Client: The target is a host attachment protein from Thiohalocapsa, possibly just one domain of it.

Its sequence: MKTWLIVTDAARARLYALADRSSPLEELQDLVHPAARLKGEEIESDRPGRAFDSHGEQRHAMEPSTQPKHEEAMHFAHEIADLLREGLDAHRFDQLCVIAPPQFMGLLRETMDDAVRRTVKGELVKDLTRESTDRIAAEAWAML

The starting 76-residue minibinder: MKHRFSEEQVQSILNMADFFKNISDEKLRENLRAFYEEFKSDGGEPAHIDEEYFVEELFPLFKSGSLEEIREWLQQ

In silico complex, binder last:
Amino acid sequence: MKTWLIVTDAARARLYALADRSSPLEELQDLVHPAARLKGEEIESDRPGRAFDSHGEQRHAMEPSTQPKHEEAMHFAHEIADLLREGLDAHRFDQLCVIAPPQFMGLLRETMDDAVRRTVKGELVKDLTRESTDRIAAEAWAML
Amino acid sequence: MKHRFSEEQVQSILNMADFFKNISDEKLRENLRAFYEEFKSDGGEPAHIDEEYFVEELFPLFKSGSLEEIREWLQQ
């Protein structure tokens, strides 16, 4: 039984293979979604804003509060879903565990095709993308 | 009195229904708390809804209700 674990949020995904409880996780990929990170003002787009005071971002008038973030999250979820489907088609896993924060988990479930979704055997609704591999391993084995 | 969850919020939690039906009661409550906290941070607090109310009203709907009942509760 080959098991993959994906630990992800809307900006980063860490993919592992699980062998057994006595083996360390094998990191397969570490993806960072550039557009989610690049929305960034911390790029030189400016110095910050420096501080930034600038004009209250609310100047835009009530622009929809969620659109840009949700569009970027949707794009990343599709990238992850495609990666998982490619691995499934190549027979690199038989079951999948997913760790993601609430709304991104729901989005992943929506964007996975049925074949991938049926392989999901464990889900943990938390953002562990910044946690150590030891903590991630402990949570993964607790789901199984 | 609308609960004022966005359509994206509603759909994200509905996407969890099959999973929520198959986990323990304690884990379901824990997950519902996590959803409440994330929804609250997205755009303000839902009117008249605190965490315990959100969790305890949705818990039986995810255990034995339909997706339509859940959606209606979120959008009433």
């Amino acid at each position: 039984m080959k098991t993959w674990l994906i630990v992800t949020d809307a900006a980063r995904a860490r993919l592992y293979a699980l062998a057994d409880r006595s083996s360390p996780l094998e990191e397969l990929q570490d993806l960072v979604h550039p557009a989610a990170r690049l929305k960034g003002e911390e790029i030189e787009s400016d110095r910050p804003g420096r501080a930034f005071d600038s004009h209250g971002e609310q100047r835009h008038a009530m622009e929809p509060s969620t659109q840009p973030k949700h569009e970027e999250a949707m794009h990343f979820a599709h990238e992850i879903a495609d990666l998982l489907r490619e691995g499934l088609d190549a027979h690199r896993f038989d079951q999948l565990c997913v760790i993601a924060p609430p709304q991104f988990m729901g989005l992943l479930r929506e964007t996975m095709d049925d074949a991938v979704r049926r392989t999901v055997k464990g889900e943990l609704v938390k953002d562990l993308t910044r946690e150590s591999t030891d903590r991630i391993a402990a949570e993964a084995w607790a789901m199984l | 009195m609308k609960h004022r969850f966005s359509e994206e919020q509603v759909q994200s939690i509905l996407n969890m229904a099959d999973f929520f039906k198959n986990i323990s009661d304690e884990k379901l409550r824990e997950n519902l708390r996590a959803f409440y906290e994330e929804f609250k941070s997205d755009g303000g607090e839902p009117a008249h809804i605190d965490e315990e109310y959100f969790v305890e009203e949705l818990f039986p709907l995810f255990k034995s209700g339909s997706l339509e009942e859940i959606r209606e509760w979120l959008q009433q």

What is the site like?

Consultant: It is mostly helical, with a strand alongside. All structures and binding outcomes here come from computation, not measurement. The binder's first helix runs past target His70, Gln103, Met105, Gly106, Arg109 and Glu110 to the strand residue Glu123. Its second helix meets target Pro102, Gln103 and Val125. Each step modifies the best design so far, which I call the working design.

Client: What does Gln9Glu do?

Consultant: Predicted binding is weaker. Binder Gln9, in the first helix, only grazes target Gln103, yet the glutamate variant has no reliable placement. A negative charge may be unwelcome here.

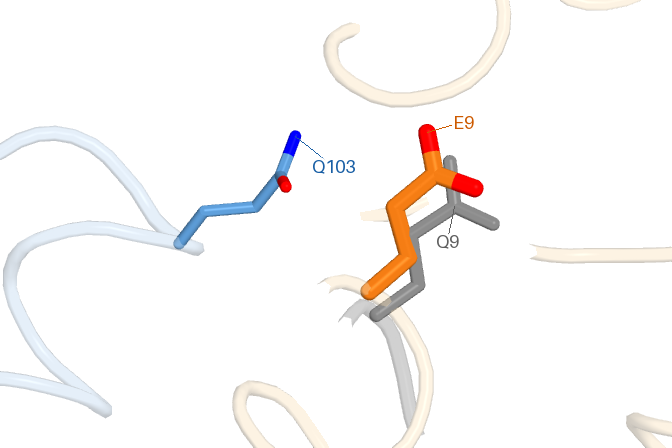
Gln9Glu beside target Gln103, with the old side chain gray, the new one orange and the target's residues blue. Throughout, dashed lines are the polar contacts of just the one model drawn; a bond that most other predictions lack is treated as absent in the text.

Client: And Arg4Asn?

Consultant: It is predicted to be tolerated, with essentially no change. Neither side chain at this binder loop position keeps hold of the target. The starting sequence remains the working design.

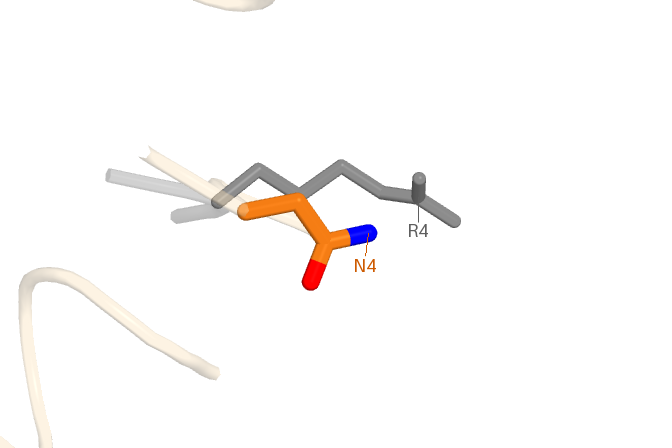
Arg4Asn, with no target residue near enough to draw.

Client: What about Glu38Val?

Consultant: That is expected to hurt badly. Glu38, in the binder's second helix, rests against target Pro102 and Gln103 and hydrogen-bonds to both the backbone and side chain of Gln103. Valine's short, nonpolar side chain cannot make those bonds, which may be why no convincing complex emerges.

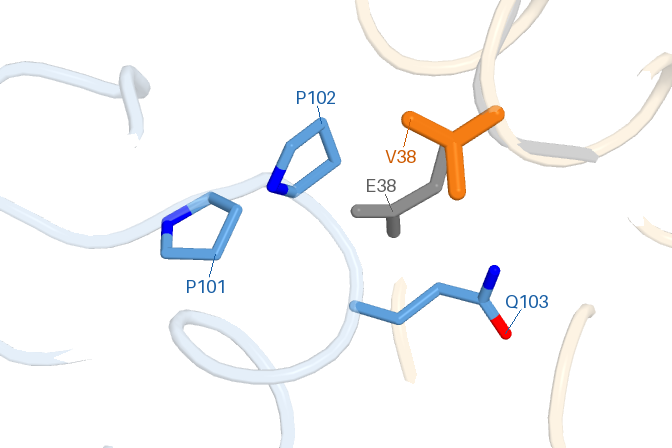
Glu38Val laid onto the earlier pose, near target Pro101, Pro102 and Gln103.

Client: How does Arg4Asn + Phe5Leu + Ser12Leu + Glu45Ile fare?

Consultant: Predicted affinity is higher, and all four substitutions enter the working design. In the binder's first helix, Ser12 touches target Gln103, whereas leucine also reaches target Leu107. Binder Phe35 gains contact with Gln103 too. The three loop positions make no lasting contact before or after, so added hydrophobic packing by Leu12 is a plausible cause, though this step does not isolate it.

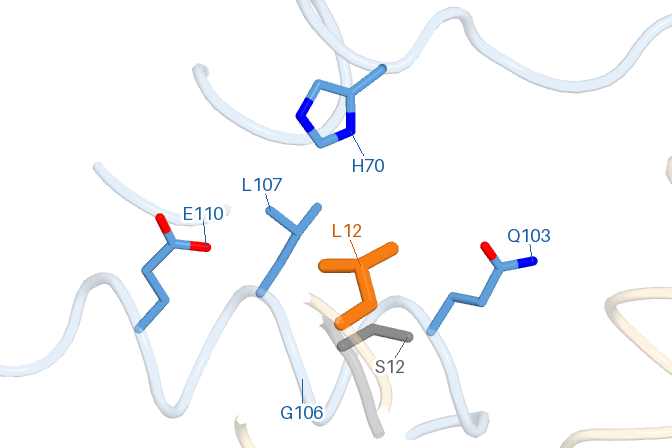
Ser12Leu among target His70, Gln103, Gly106, Leu107 and Glu110.

Client: What happens with Glu8Ala + Leu12Phe + Met16Gln + Phe35Leu?

Consultant: Predicted binding is much weaker. In the working design, Glu8 lies against target His70, Leu12 against Gln103 and Leu107, Met16 against Met105 and Arg109, and Phe35 against Pro102 and Gln103. The variant cannot be placed with confidence. Changing size or polarity at so many contacts probably spoils the fit, but no single substitution can be blamed.

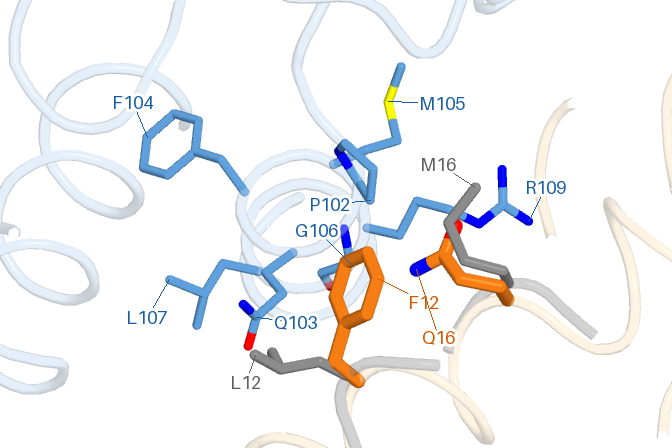
Leu12Phe + Met16Gln laid onto the earlier pose, near target Gln103, Met105, Leu107 and Arg109.

Client: And Asn15Tyr + Phe19His + Phe35Leu + Asp42Asn?

Consultant: This is expected to hurt. Beforehand, the binder's first-helix Asn15 hydrogen-bonds to target Glu110 and the Gly106 backbone, with a backbone hydrogen bond to Arg109 as well. Binder Phe19 leans on target Glu123, and binder Asp42 bonds to target Gln103. Afterwards the binder sits differently: its Tyr15 meets target Val32, its His19 meets target Ala11 and Arg12, and its positions 35 and 42 lose steady contact. The new arrangement apparently does not make up for the old one.

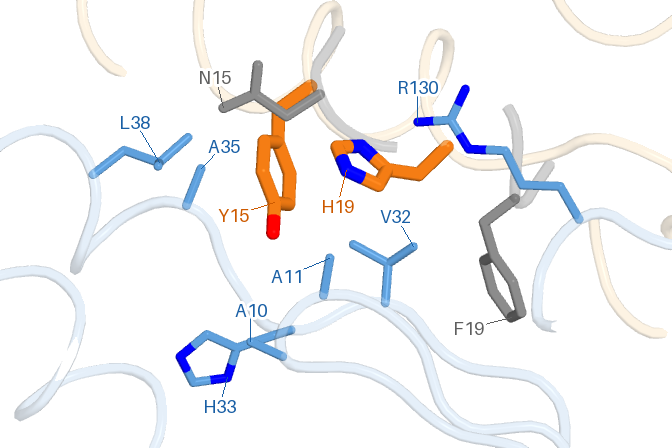
Asn15Tyr + Phe19His, with the old binder laid onto the new pose, near target Ala11, Val32 and His33.

Client: What does Phe19Leu do alone?

Consultant: Predicted affinity is far lower. The ring, on the binder's first helix, lies against target Glu123, and with leucine there is no dependable docking. Leucine is also hydrophobic, so the ring's flat shape or reach may be what matters.

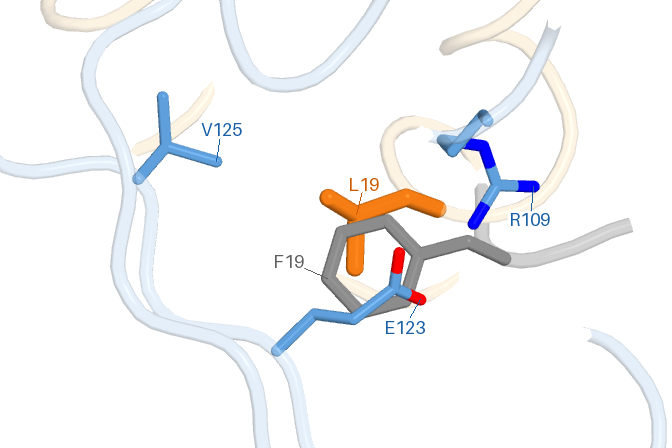
Phe19Leu beside target Arg109, Glu123 and Val125.

Client: How about Phe35Trp?

Consultant: It is predicted to be advantageous and joins the working design. Both rings, on the binder's second helix, touch target Pro102 and Gln103, and binder Gln9 now hydrogen-bonds to Gln103. Aromatic faces often pair well with proline, and the broader indole may cover this patch more fully.

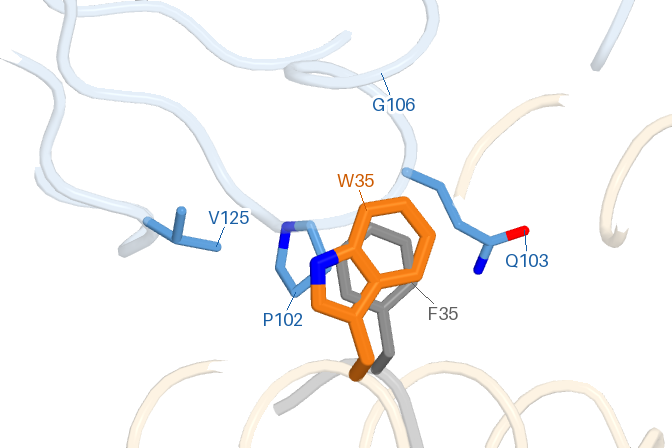
Phe35Trp beside target Pro102, Gln103, Gly106 and Val125.

Client: What comes of Asn15Ser + Phe19Glu + Ala34Leu + Phe39His?

Consultant: The combination is predicted to be very damaging. It alters the binder's hydrogen-bonding Asn15 and puts an acid where Phe19 faces target Glu123, inviting repulsion. In the binder's second helix, Ala34 only brushes target Pro102 and Val125, while Phe39 rests on target Gln103. No trustworthy arrangement results, and the individual effects cannot be separated.

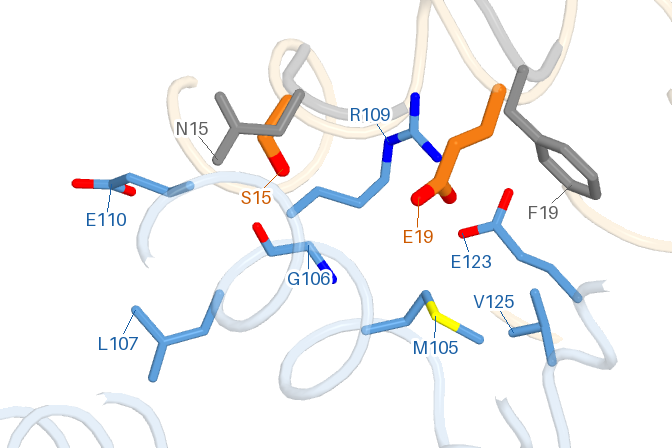
Asn15Ser + Phe19Glu laid onto the earlier pose, near target Gly106, Arg109, Glu110 and Glu123.

Client: What does Gln9Glu do in the present working design?

Consultant: Here predicted binding is much weaker. Binder Gln9 now has a hydrogen bond to target Gln103 at stake, and the variant's position becomes uncertain. Charged glutamate cannot donate a hydrogen bond as glutamine can, which might explain the larger penalty.

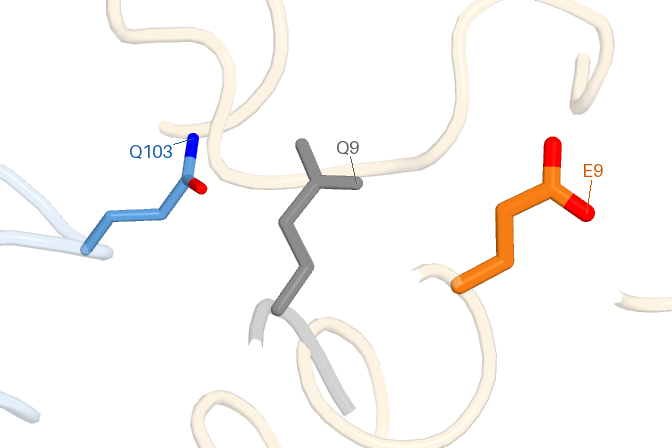
Gln9Glu laid onto the earlier pose, beside target Gln103.

Client: And Phe19Leu in this background?

Consultant: Again, predicted affinity is far lower. The ring against target Glu123 is gone, and no clear binding mode remains. Binder Trp35 does not appear to compensate.

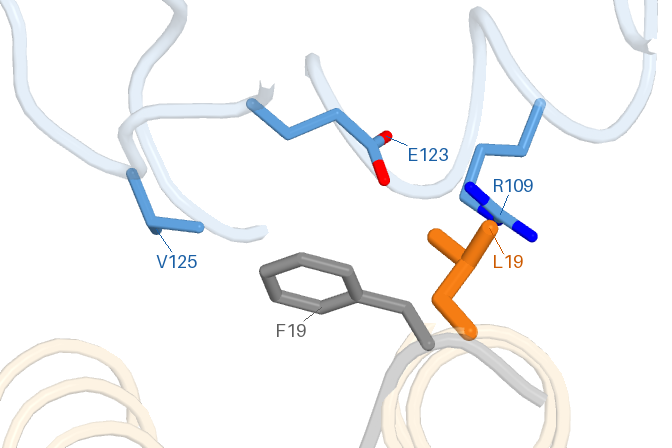
Phe19Leu laid onto the earlier pose, near target Arg109, Glu123 and Val125.

Client: What about Leu12Tyr?

Consultant: It is expected to hurt greatly. Binder Leu12 fits against target Gln103 and Leu107, while the tyrosine variant finds no secure position. A long, rigid ring with a polar tip may be too much for that space.

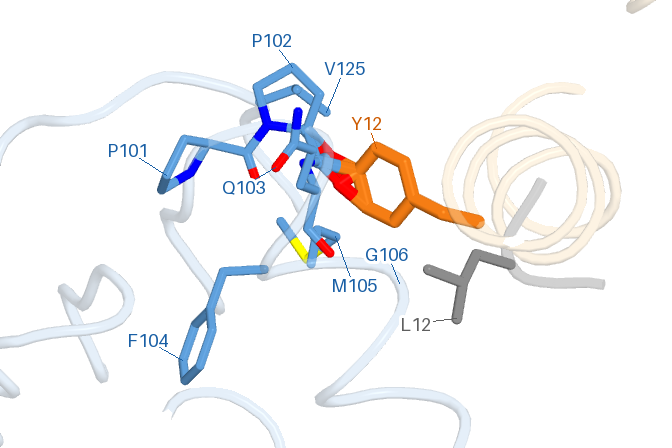
Leu12Tyr with target residues including Pro102, Gln103, Met105 and Val125.

Client: How does Glu8Lys + Leu12Lys + Phe19Leu + Glu38Met fare?

Consultant: Predicted binding is far weaker. Lysines replace the binder residues facing target His70 and Leu107, and methionine cannot reproduce the hydrogen bonds to target Gln103. No credible complex remains. Since Phe19Leu alone brings a large predicted loss, this step says little about the other three.

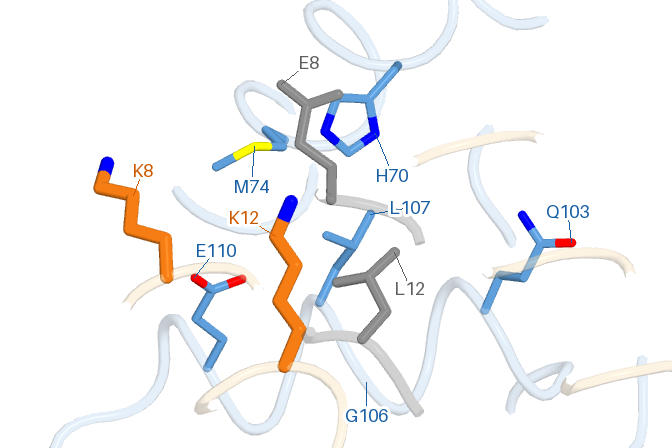
Glu8Lys + Leu12Lys near target His70, Met74, Gln103 and Leu107.

Client: And Phe19Trp?

Consultant: That is predicted to be severely damaging. Phenylalanine's contact with target Glu123 gives way to an uncertain placement, so aromatic character alone seems insufficient. With leucine also disfavored, the position probably needs a particular size and shape.

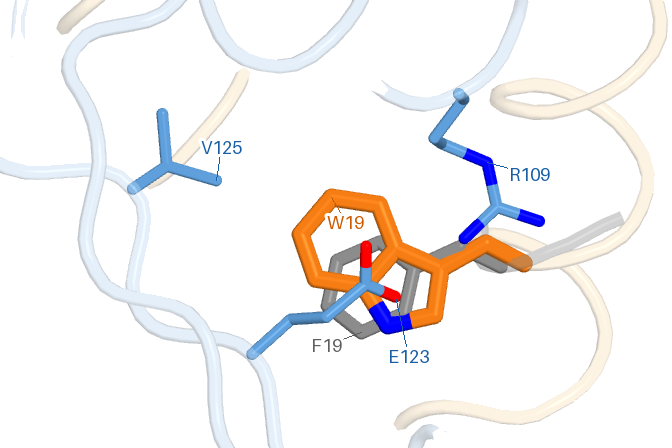
Phe19Trp laid onto the earlier pose, near target Arg109, Glu123 and Val125.

Client: What happens with Gln9Leu + Asp18Glu + Asn31Thr + Glu38Tyr?

Consultant: Predicted affinity is much lower. Binder Gln9 and Glu38 both hydrogen-bond to target Gln103, binder Asp18 skims target Arg109, and binder Asn31 touches target Val125. The variant does not dock convincingly. Disrupted bonding around Gln103 is a reasonable suspect, though any of the four could contribute.

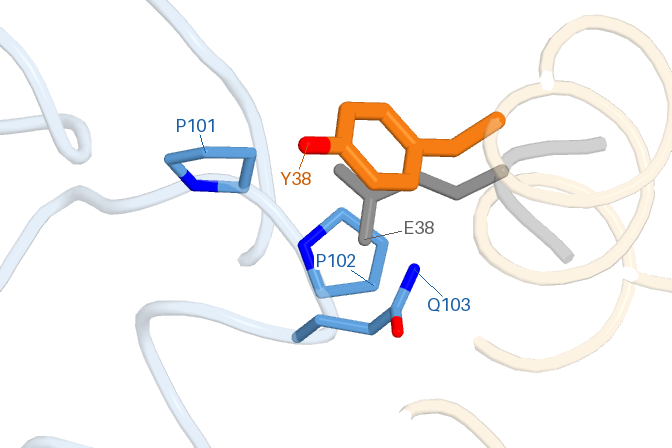
Glu38Tyr laid onto the earlier pose, near target Pro101, Pro102 and Gln103.

Client: What does Asn15Gln do?

Consultant: It is expected to hurt a great deal. Binder Asn15 nestles against target Gly106 and makes hydrogen bonds with Gly106, Arg109 and Glu110. Glutamine keeps the amide, yet leaves the binder without a reliable position. Its extra methylene probably pushes the amide out of register.

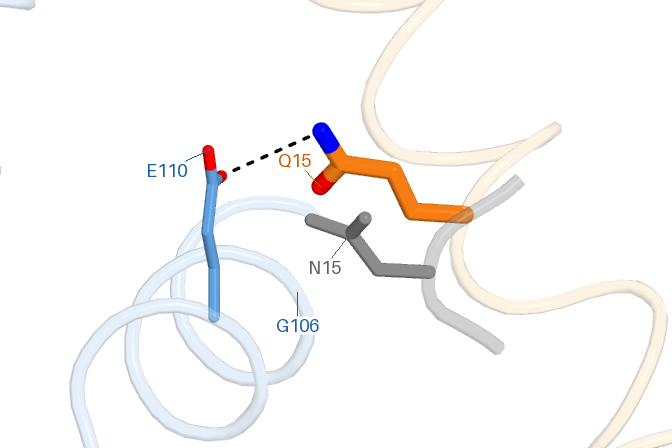
Asn15Gln beside target Gly106 and Glu110.

Client: And Glu8Phe?

Consultant: Predicted binding is stronger, and the substitution is kept. Glu8, in the binder's first helix, touches target His70, while phenylalanine also reaches target Ser65 and Leu107. Binder Phe19 gains contact with target Val125 as well. The new ring likely extends the hydrophobic patch that binder Leu12 forms with Leu107.

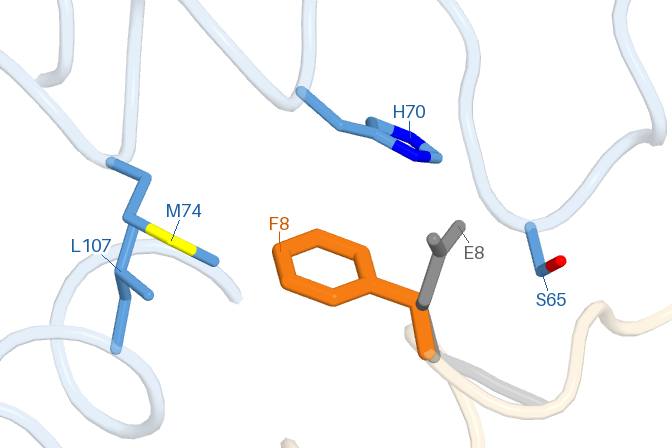
Glu8Phe among target Ser65, His70, Met74 and Leu107.

Client: Which design is best overall?

Consultant: The one carrying Arg4Asn + Phe5Leu + Glu8Phe + Ser12Leu + Phe35Trp + Glu45Ile. Its predicted binding is far stronger than the starting design's, and its interface is modelled with confidence.

Its sequence: MKHNLSEFQVQLILNMADFFKNISDEKLRENLRAWYEEFKSDGGIPAHIDEEYFVEELFPLFKSGSLEEIREWLQQ

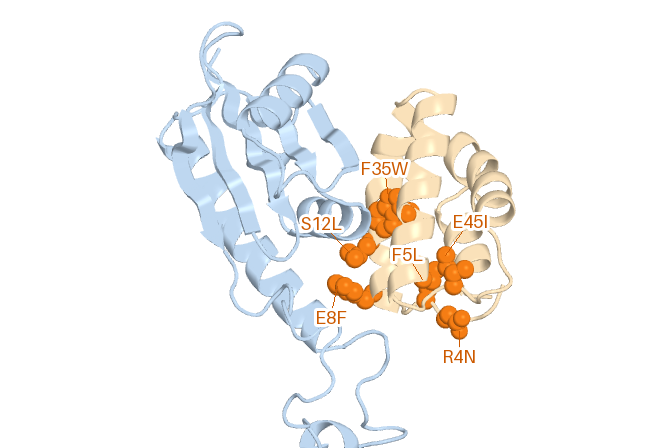
The final complex, with the target pale blue, the binder pale orange and side chains that differ from the start as orange spheres.

Client: So what does this target want from a binder?

Consultant: The predictions favor well-fitted hydrophobic side chains around two polar anchors. On the binder's first helix, that means Phe8 and Leu12 over target Leu107, and Phe19 against target Glu123 and Val125. On the second, it means Trp35 over target Pro102 and Gln103. The anchors are the binder's short amide Asn15, at target Gly106, Arg109 and Glu110, and its carboxylate Glu38, at target Gln103. Binder Met16, Asn31, Phe39 and Asp42 also line the interface, but they change only in combinations, so their preferences are less certain.

The predictions disfavor glutamate at binder position 9, tyrosine at 12, a longer amide at 15, leucine or tryptophan at 19, and valine at 38. They favor added bulk only at particular positions, and even a conservative substitution can be costly where the fit seems precise.